The nanobody in this study covered a patch of strands and loops on a DUF1735 domain-containing protein. A leucine flanked by glycines lay at the center, with small nonpolar and acidic side chains around it. Every structure and every change in binding described here came from computer prediction, with no laboratory measurement.

Target sequence: MAKFINFNIVGGYDVATGAADASLNGDNLVAVDGILNVKAEAGLGGEYNVVLQLTGGLSCRVTCSTDADATDPAASIPSASNYLALMKKAVNRAITANPGGVKASVILPLDSDDPNIKYDESLRVYWKDILIS

Starting nanobody: QVQLVESGGGLVQPGGSLRLSCAASGFTSSLNLLSWVRQAPGEGFEWVSSITKDGRIRDGDSAKGRFTTSRDDAKNTLYLQMSNLQPEDTGVYYCATADRRSRSYEDASWGQGTQVTVSS

Modelled complex:
């Protein structure tokens, strides 16, 4: 049975067109069987991404931001130390998870260096864009 | 087609300063984003900083507190003022622009790069 990871988008913003895009909002599923490797990187705008290398010569680029509104992710980059490494870990955690259903959501950590902070809406990081190319 | 030319690199001692320039020419009216990217020997690309057409600046971890990015719209020139340079800053510094699309390194227009070497 194929397993999916999920990128739940809030305030979707299409980086390719440079505009808010509400059609991105909500669950965005990627089949785990199709993922060859995962990396995290800052793009040319500085926005933080995970890049999933997919079968068939495709890639999936998923972008995050600290702003819940549909604004350019490059304007609101996470400031916590080593956040790109944490993004990669979050993806790998979802890939290896055993959820009670067919999907595992990729949960972004808070934008904080303090590991004792477990819940603070002002530190939340959101998925904003997903592009398969 | 946009053409990008970097200059201002050189050899400096630790703690020193350099000012890099990137002159943009050609199809410049649609440039929404200009970026500095560096590559240390044997390593991948590292995003350093970016400035948007409307002047918003974003700095990567390596640049915060030490590097200042600016843009001269009249000259279509991007600047990187680097201070307190350390050996870890050694590498080739590139100017790059993503005129819109994915902001991936593969889709960008690149200059040829300028070498920065920090050594005692």
């Amino acid at each position: 049975m194929a397993k999916f990871i999920n990128f739940n988008i809030v305030g979707g913003y299409d980086v390719a067109t440079g505009a808010a895009d509400a059609s991105l909002n909500g669950d965005n599923l990627v089949a785990v069987d199709g993922i060859l490797n995962v990396k995290a990187e800052a793009g040319l705008g500085g926005e933080y991404n995970v890049v999933l290398q997919l079968t068939g010569g495709l890639s999936c680029r998923v972008t995050c931001s600290t702003d819940a509104d549909a604004t350019d992710p490059a304007a609101s980059i996470p400031s916590a130390s080593n956040y790109l490494a944490l993004m990669k870990k979050a993806v790998n955690r979802a890939i290896t998870a055993n959820p009670g259903g067919v999907k595992a959501s990729v949960i972004l950590p808070l934008d904080s260096d303090d590991p004792n902070i477990k819940y603070d809406e002002s530190l939340r990081v959101y998925w904003k864009d997903i592009l398969i190319s | 087609q946009v053409q990008l030319v970097e200059s201002g690199g050189g050899l400096v001692q630790p703690g020193g300063s350099l000012r890099l320039s990137c002159a943009a020419s050609g199809f410049t009216s649609s440039l929404n984003l200009l970026s500095w990217v560096r590559q240390a020997p044997g390593e991948g690309f590292e995003w350093v900083s970016s400035i948007t057409k409307d002047g918003r600046i974003r700095d990567g971890d390596s640049a915060k507190g030490r590097f200042t990015t600016s843009r001269d719209d009249a000259k279509n020139t991007l600047y990187l003022q680097m201070s307190n340079l350390q050996p870890e800053d050694t590498g080739v510094y590139y100017c790059a622009t993503a005129d819109r699309r994915s902001r991936s390194y593969e889709d960008a227009s690149w200059g040829q790069g300028t070498q920065v070497t920090v050594s005692s």

Residues are numbered sequentially along each chain, not by an antibody scheme. In the starting model, the binder's Leu33, Ser35, Trp47, Ala98, Arg103 and Tyr105 surrounded target Leu44. Binder Arg103 also formed salt bridges with target Glu47 and Asp72, while Arg58 and Arg100 reached target Ala74 and Ala16, respectively. Each variant was built from, and compared with, the best design up to that point, called the working design. All substitutions were in the binder.

## Variant 1: position 32

With Asn32 to Pro engineered into the binder, the target was predicted to find it an essentially unchanged partner. Neither residue made a steady target contact from this CDR1 position. Proline restricts the backbone and removes its hydrogen bond donor, but the loop apparently tolerated that. The starting sequence remained the working design.

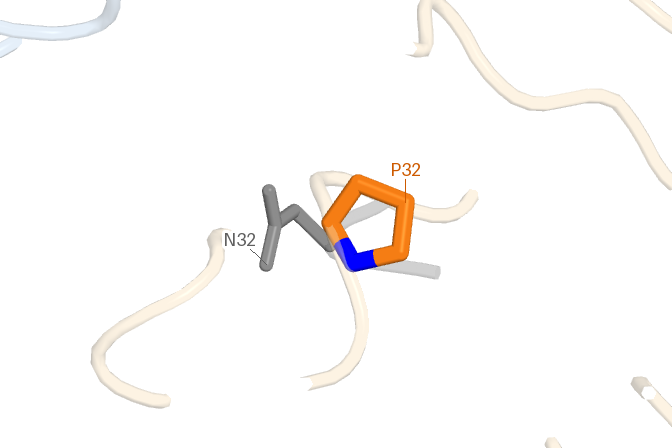
Asn32 to Pro is shown with the old side chain in gray and the new in orange; target residues, blue in the close-ups, are too distant to appear here. The close-ups each come from a single predicted structure, whose polar contacts are dashed; a bond that most other predictions lack is treated as absent in the text.

## Variant 2: positions 35 and 105

Ser35 to Gln and Tyr105 to Asn sent predicted binding far below that of the working design. Ser35 in CDR1 had hydrogen-bonded to the backbone of target Leu44, and Tyr105 in CDR3 to that of Ala42. Both had also rested against Leu44. The variant could not be placed reliably on the target. A longer glutamine may have crowded the site, or asparagine may have been a poor replacement for an aromatic ring. Both substitutions were discarded.

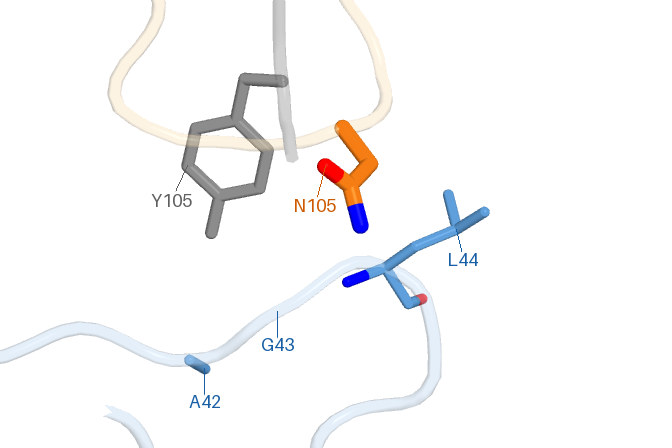
Tyr105 to Asn is shown beside target Ala42, Gly43 and Leu44.

## Variant 3: positions 28 and 58

As for Thr28 to Ile with Arg58 to Tyr, computed binding improved greatly. In CDR2, Arg58 had hydrogen-bonded to the backbone of target Ala74, whereas the tyrosine lay against Asp72, Ala74 and Ala75. A flat ring can cover small side chains such as these alanines. Position 28 in CDR1 had no steady contact before or after.

Elsewhere, binder Trp47 and Ala98 lost their packing against target Leu44, and Tyr105 lost its bond to Ala42. The pair entered the working design, although this comparison could not divide the credit between them.

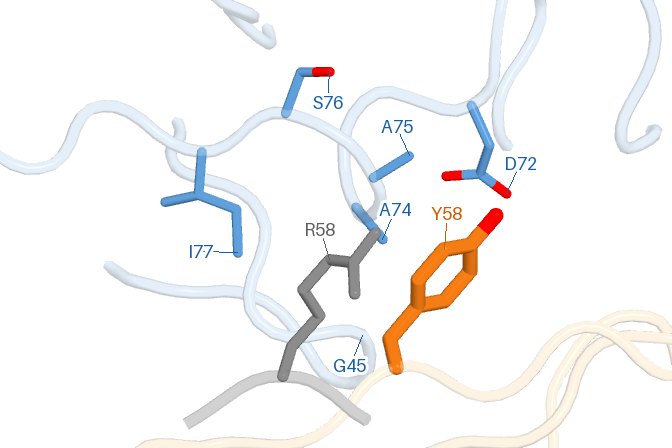
Arg58 to Tyr is shown with target residues including Asp72, Ala74, Ala75 and Ile77.

## Variant 4: position 100

Given Arg100 to Gly, the variant was expected to surpass the working design in binding. The CDR3 arginine had only grazed target Ala16, while glycine formed a backbone-to-backbone hydrogen bond with it. Removing the side chain may have let the loop bend closer. Binder Tyr58 lost its contact with target Asp72, but the net result was favorable and Gly100 was kept.

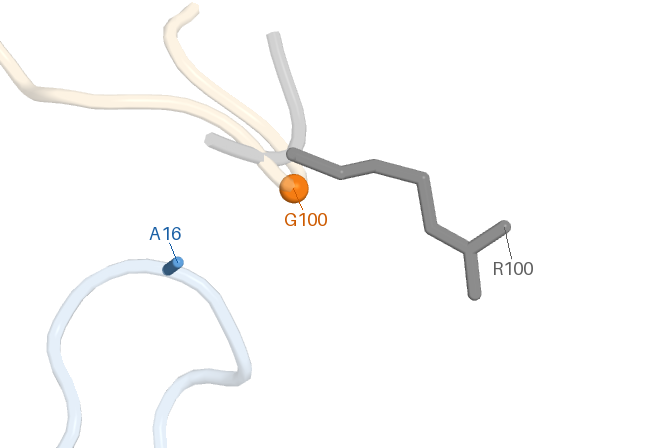
Arg100 to Gly is shown next to target Ala16.

## Variant 5: position 58

What Tyr58 to Arg did to predicted binding was essentially nothing. The restored arginine lay against target Ala74 and Ala75, as tyrosine had, and regained its hydrogen bond to the Ala74 backbone. Either large side chain thus seemed adequate, which cautions against crediting tyrosine alone for the gain in variant 3. The contacts left that gain largely unexplained. The working design retained Tyr58.

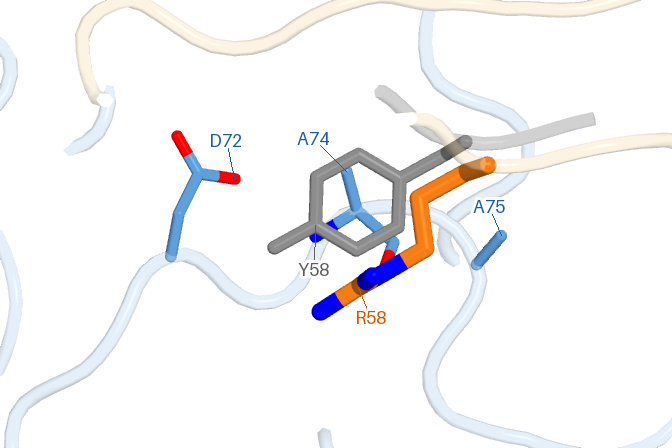
Tyr58 to Arg is shown against target Asp72, Ala74 and Ala75.

## Variant 6: positions 50, 96 and 98

Introducing Ser50 to Thr, Ala96 to Val and Ala98 to Met lowered modelled binding sharply. All three original residues had met target Leu44: Ser50 in CDR2 through a hydrogen bond to its backbone, Ala96 in CDR3 through packing, and Ala98 only lightly. No dependable arrangement of the complex emerged. Each replacement was larger, so together they may have overfilled the space around the leucine. None was kept.

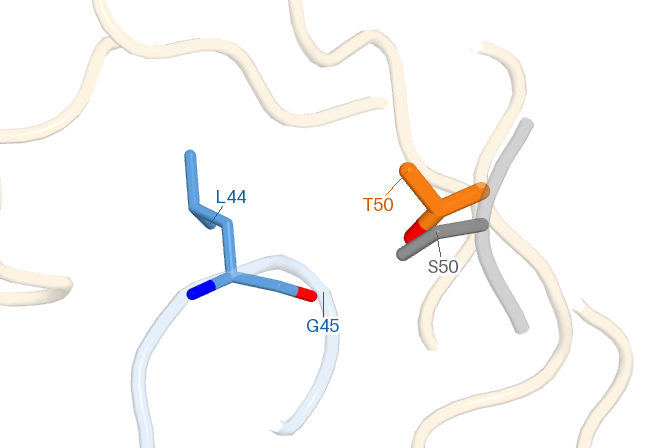
Ser50 to Thr is shown near target Leu44 and Gly45.

## Variant 7: positions 33 and 98

Once Leu33 to Phe and Ala98 to Met were built in, the target was predicted to find the binder a much looser partner. Leu33 in CDR1 had rested against target Leu44 and Gly45, and Ala98 had brushed Leu44. Both replacements were hydrophobic but bulkier. The variant's position on the target was too uncertain to reveal a cause, and the working design stayed as it was.

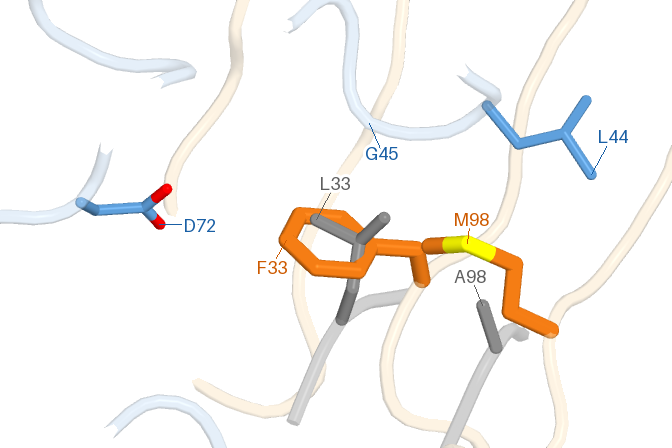
Leu33 to Phe and Ala98 to Met are shown with target Leu44, Gly45 and Asp72.

## Variant 8: position 104

Ser104 to Thr on the binder brought predicted binding steeply down. The CDR3 serine had lightly touched target Glu41 and Arg61. Threonine sat more firmly against Arg61, but the backbone bond between binder Gly100 and target Ala16 disappeared. The added methyl group may have shifted the loop, showing that closer contact at one point need not help the whole interface. Ser104 stayed.

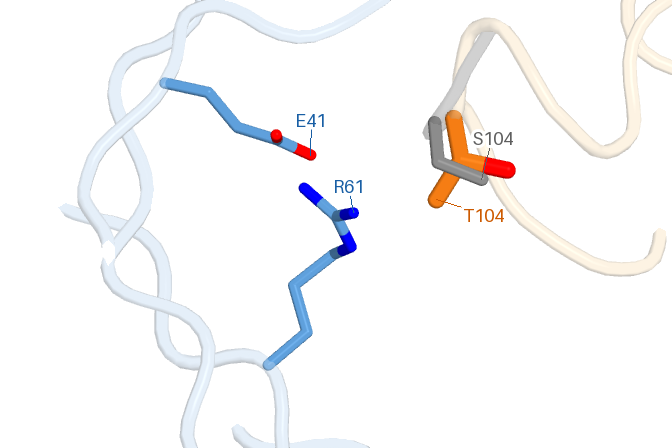
Ser104 to Thr is shown beside target Glu41 and Arg61.

## Variant 9: positions 33, 98 and 107

In the case of Leu33 to Phe, Ala98 to Met and Asp107 to Ser, computed binding improved. Phe33 covered target Leu44 and Gly45 as leucine had, and Met98 made glancing contact with Val15, Ala16 and Leu44. Binder Tyr58 regained target Asp72, while Asn32 and Gly100 lost hydrogen bonds to the Ala16 backbone and Ala96 lost its packing against Leu44.

Only Asp107 to Ser separated this variant from variant 7, so it made the difference in this background. Yet neither residue at this CDR3 position touched the target steadily. The effect was presumably indirect, perhaps through loop shape or the removal of negative charge near an acidic surface. All three substitutions were carried forward.

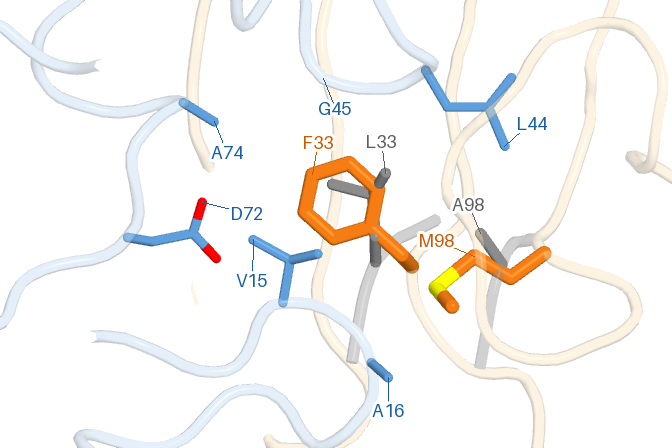
Leu33 to Phe and Ala98 to Met are shown with target residues including Val15, Ala16, Leu44 and Gly45.

## Variant 10: position 104

With Ser104 to Leu, the variant was expected to fall far short of the working design in binding. Serine had skimmed target Glu41, Leu44 and Arg61, and with leucine no trustworthy placement was found. Together with the threonine result, this suggested that the position tolerated little extra bulk. Serine was retained.

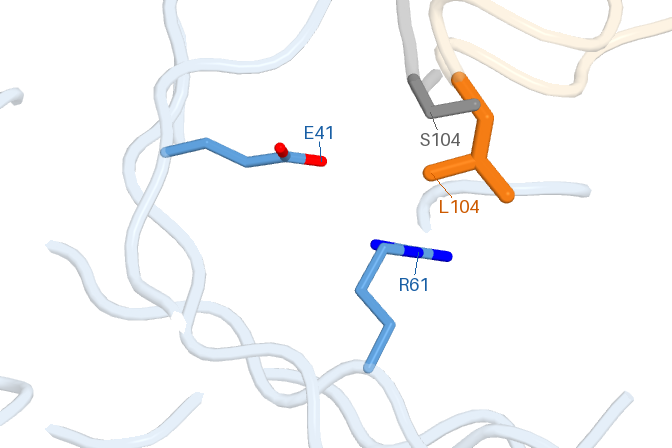
Ser104 to Leu is shown beside target Glu41 and Arg61.

## Variant 11: positions 58 and 105

What Tyr58 to Asp and Tyr105 to Thr did to predicted binding was reduce it heavily. Tyr58 had covered target Asp72, Ala74 and Ala75. Aspartate kept only Ala75 and put its negative charge close to that of Asp72. Tyr105 had lain against target Gly43 and Leu44, whereas threonine merely grazed Leu44. Binder Arg56 gained a salt bridge with Asp72, but this apparently could not offset the repulsion and lost packing. The pair was discarded.

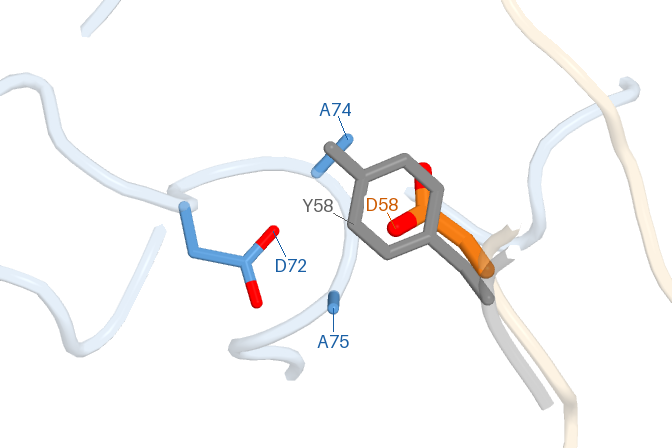
Tyr58 to Asp is shown with target Asp72, Ala74 and Ala75.

## Variant 12: positions 33, 103 and 105

Introducing Phe33 to Trp, Arg103 to Asn and Tyr105 to Arg lowered modelled binding severely. Arg103 in CDR3 had rested against target Val15 and Glu47, shared a backbone hydrogen bond with Leu44 and formed a salt bridge with Asp72. Asparagine offered neither its reach nor its charge. The other substitutions altered the rings that had flanked Leu44. With no reliable complex to inspect, any of the three could have been responsible, and none was kept.

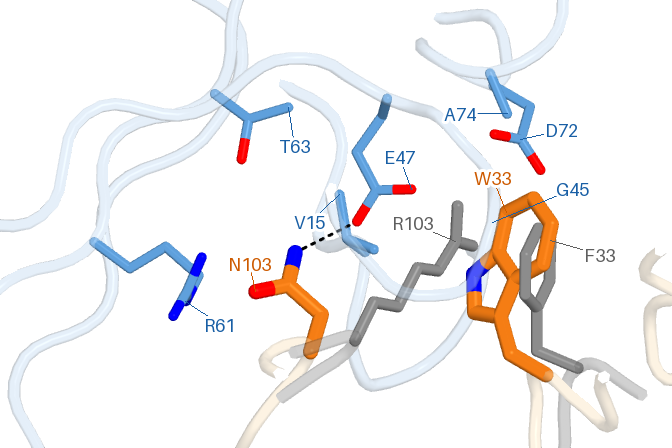
Arg103 to Asn and Phe33 to Trp are shown with target residues including Val15, Gly45, Glu47 and Asp72.

## Variant 13: positions 97, 98 and 103

When Thr97 to Asp, Met98 to Asp and Arg103 to Glu were engineered into CDR3, the target was predicted to find the binder a far weaker partner. Thr97 and Met98 had both brushed target Leu44, and Arg103 had paired with Asp72. The variant had no well-defined position on the target. Acidic groups beside the leucine, or a reversed charge facing Glu47 and Asp72, were plausible causes. The working design was unchanged.

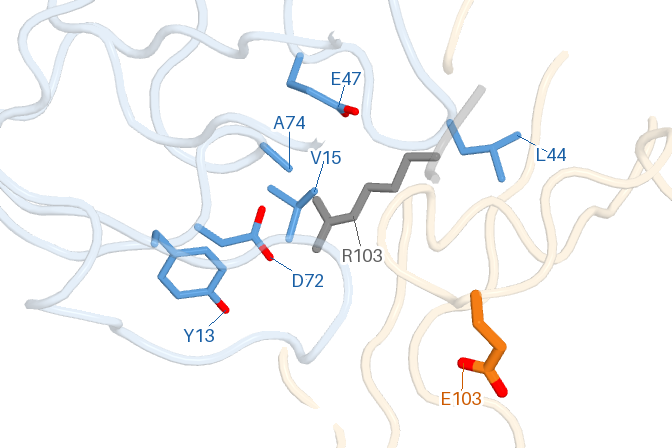
Arg103 to Glu is shown with the variant laid onto the earlier design's pose, near target Val15, Leu44, Glu47 and Asp72.

## Variant 14: positions 58, 105 and 106

Tyr58 to Val, Tyr105 to His and Glu106 to Lys left computed binding far below that of the working design. The tyrosines had covered the target's Ala74 region and Leu44, and Glu106 in CDR3 had made slight contact with target Lys39. The complex could not be modelled with confidence. Smaller side chains may have lost that coverage, and the new lysine may have repelled Lys39. All three were dropped.

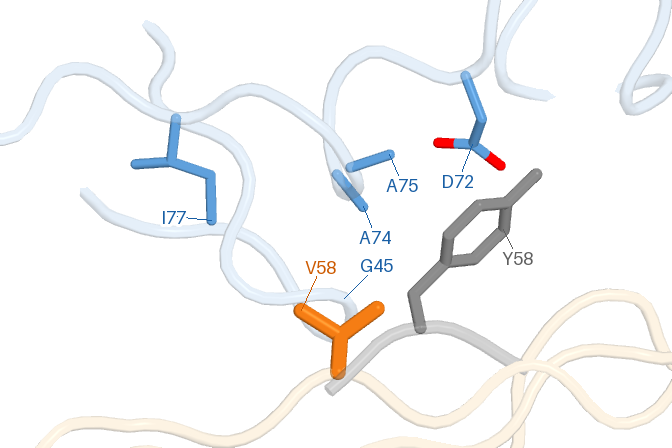
Tyr58 to Val is shown with target residues including Asp72, Ala74, Ala75 and Ile77.

## Variant 15: position 33

As for Phe33 to Glu, predicted binding suffered greatly. Phenylalanine had lain against target Leu44 and Gly45, and the glutamate variant found no convincing placement. Burying a charge against a nonpolar surface is costly, which probably explained why glutamate fared poorly where leucine and phenylalanine had both served. Phe33 stayed.

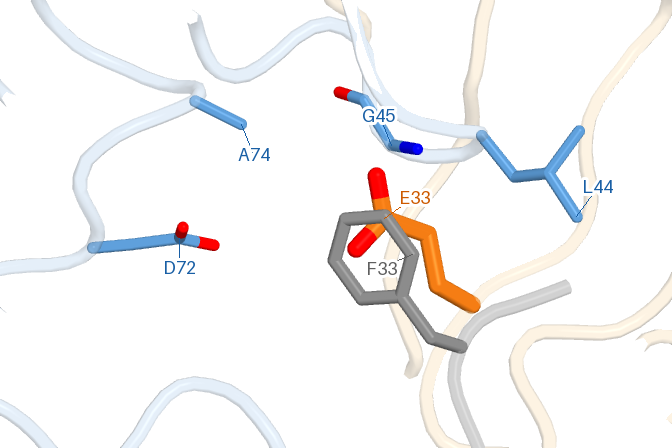
Phe33 to Glu is shown with target Leu44, Gly45, Asp72 and Ala74.

## What the predictions favored

The best design overall was variant 9, which carried Ile28, Phe33, Tyr58, Met98, Gly100 and Ser107. Its interface was modelled with confidence, and it was predicted to bind far better than the starting nanobody.

Final nanobody: QVQLVESGGGLVQPGGSLRLSCAASGFISSLNFLSWVRQAPGEGFEWVSSITKDGRIYDGDSAKGRFTTSRDDAKNTLYLQMSNLQPEDTGVYYCATMDGRSRSYESASWGQGTQVTVSS

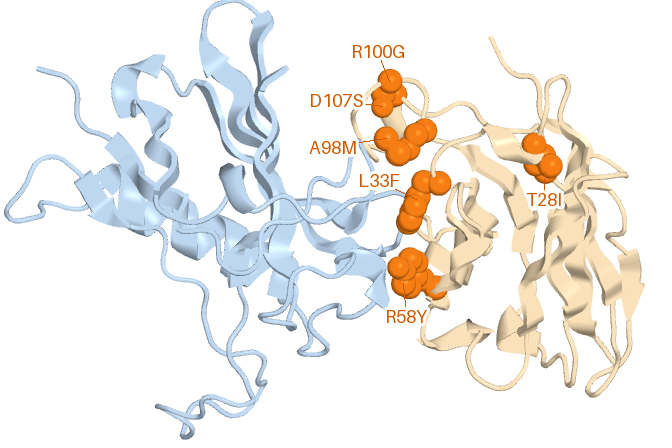
The final complex is shown with the target in pale blue, the binder in pale orange and the side chains that differ from the start as orange spheres.

The predictions favored a binder that enclosed target Leu44 and hydrogen-bonded to its backbone. Binder Phe33, Trp47, Tyr105 and Ala108 supplied nonpolar contact, while Ser35, Trp47, Ser50 and Arg103 supplied the bonds. At the rim, Arg103 paired with target Asp72, Arg56 bonded to Tyr13 and Gly18, and Arg101 rested against Ala16 and Leu131.

Position 33 appeared to need a hydrophobic side chain, and position 58 a large one, either tyrosine or arginine. Small residues were preferred in parts of CDR3: glycine at 100, serine at 104 and, alongside Phe33 and Met98, serine at 107. Every variant that replaced Arg103, Tyr105, Ser35 or Ser50 fared poorly, although none of these was changed alone. The predictions argued against extra bulk at 104, acidic side chains facing target Leu44 or Asp72, and enlarging the serines that held the Leu44 backbone.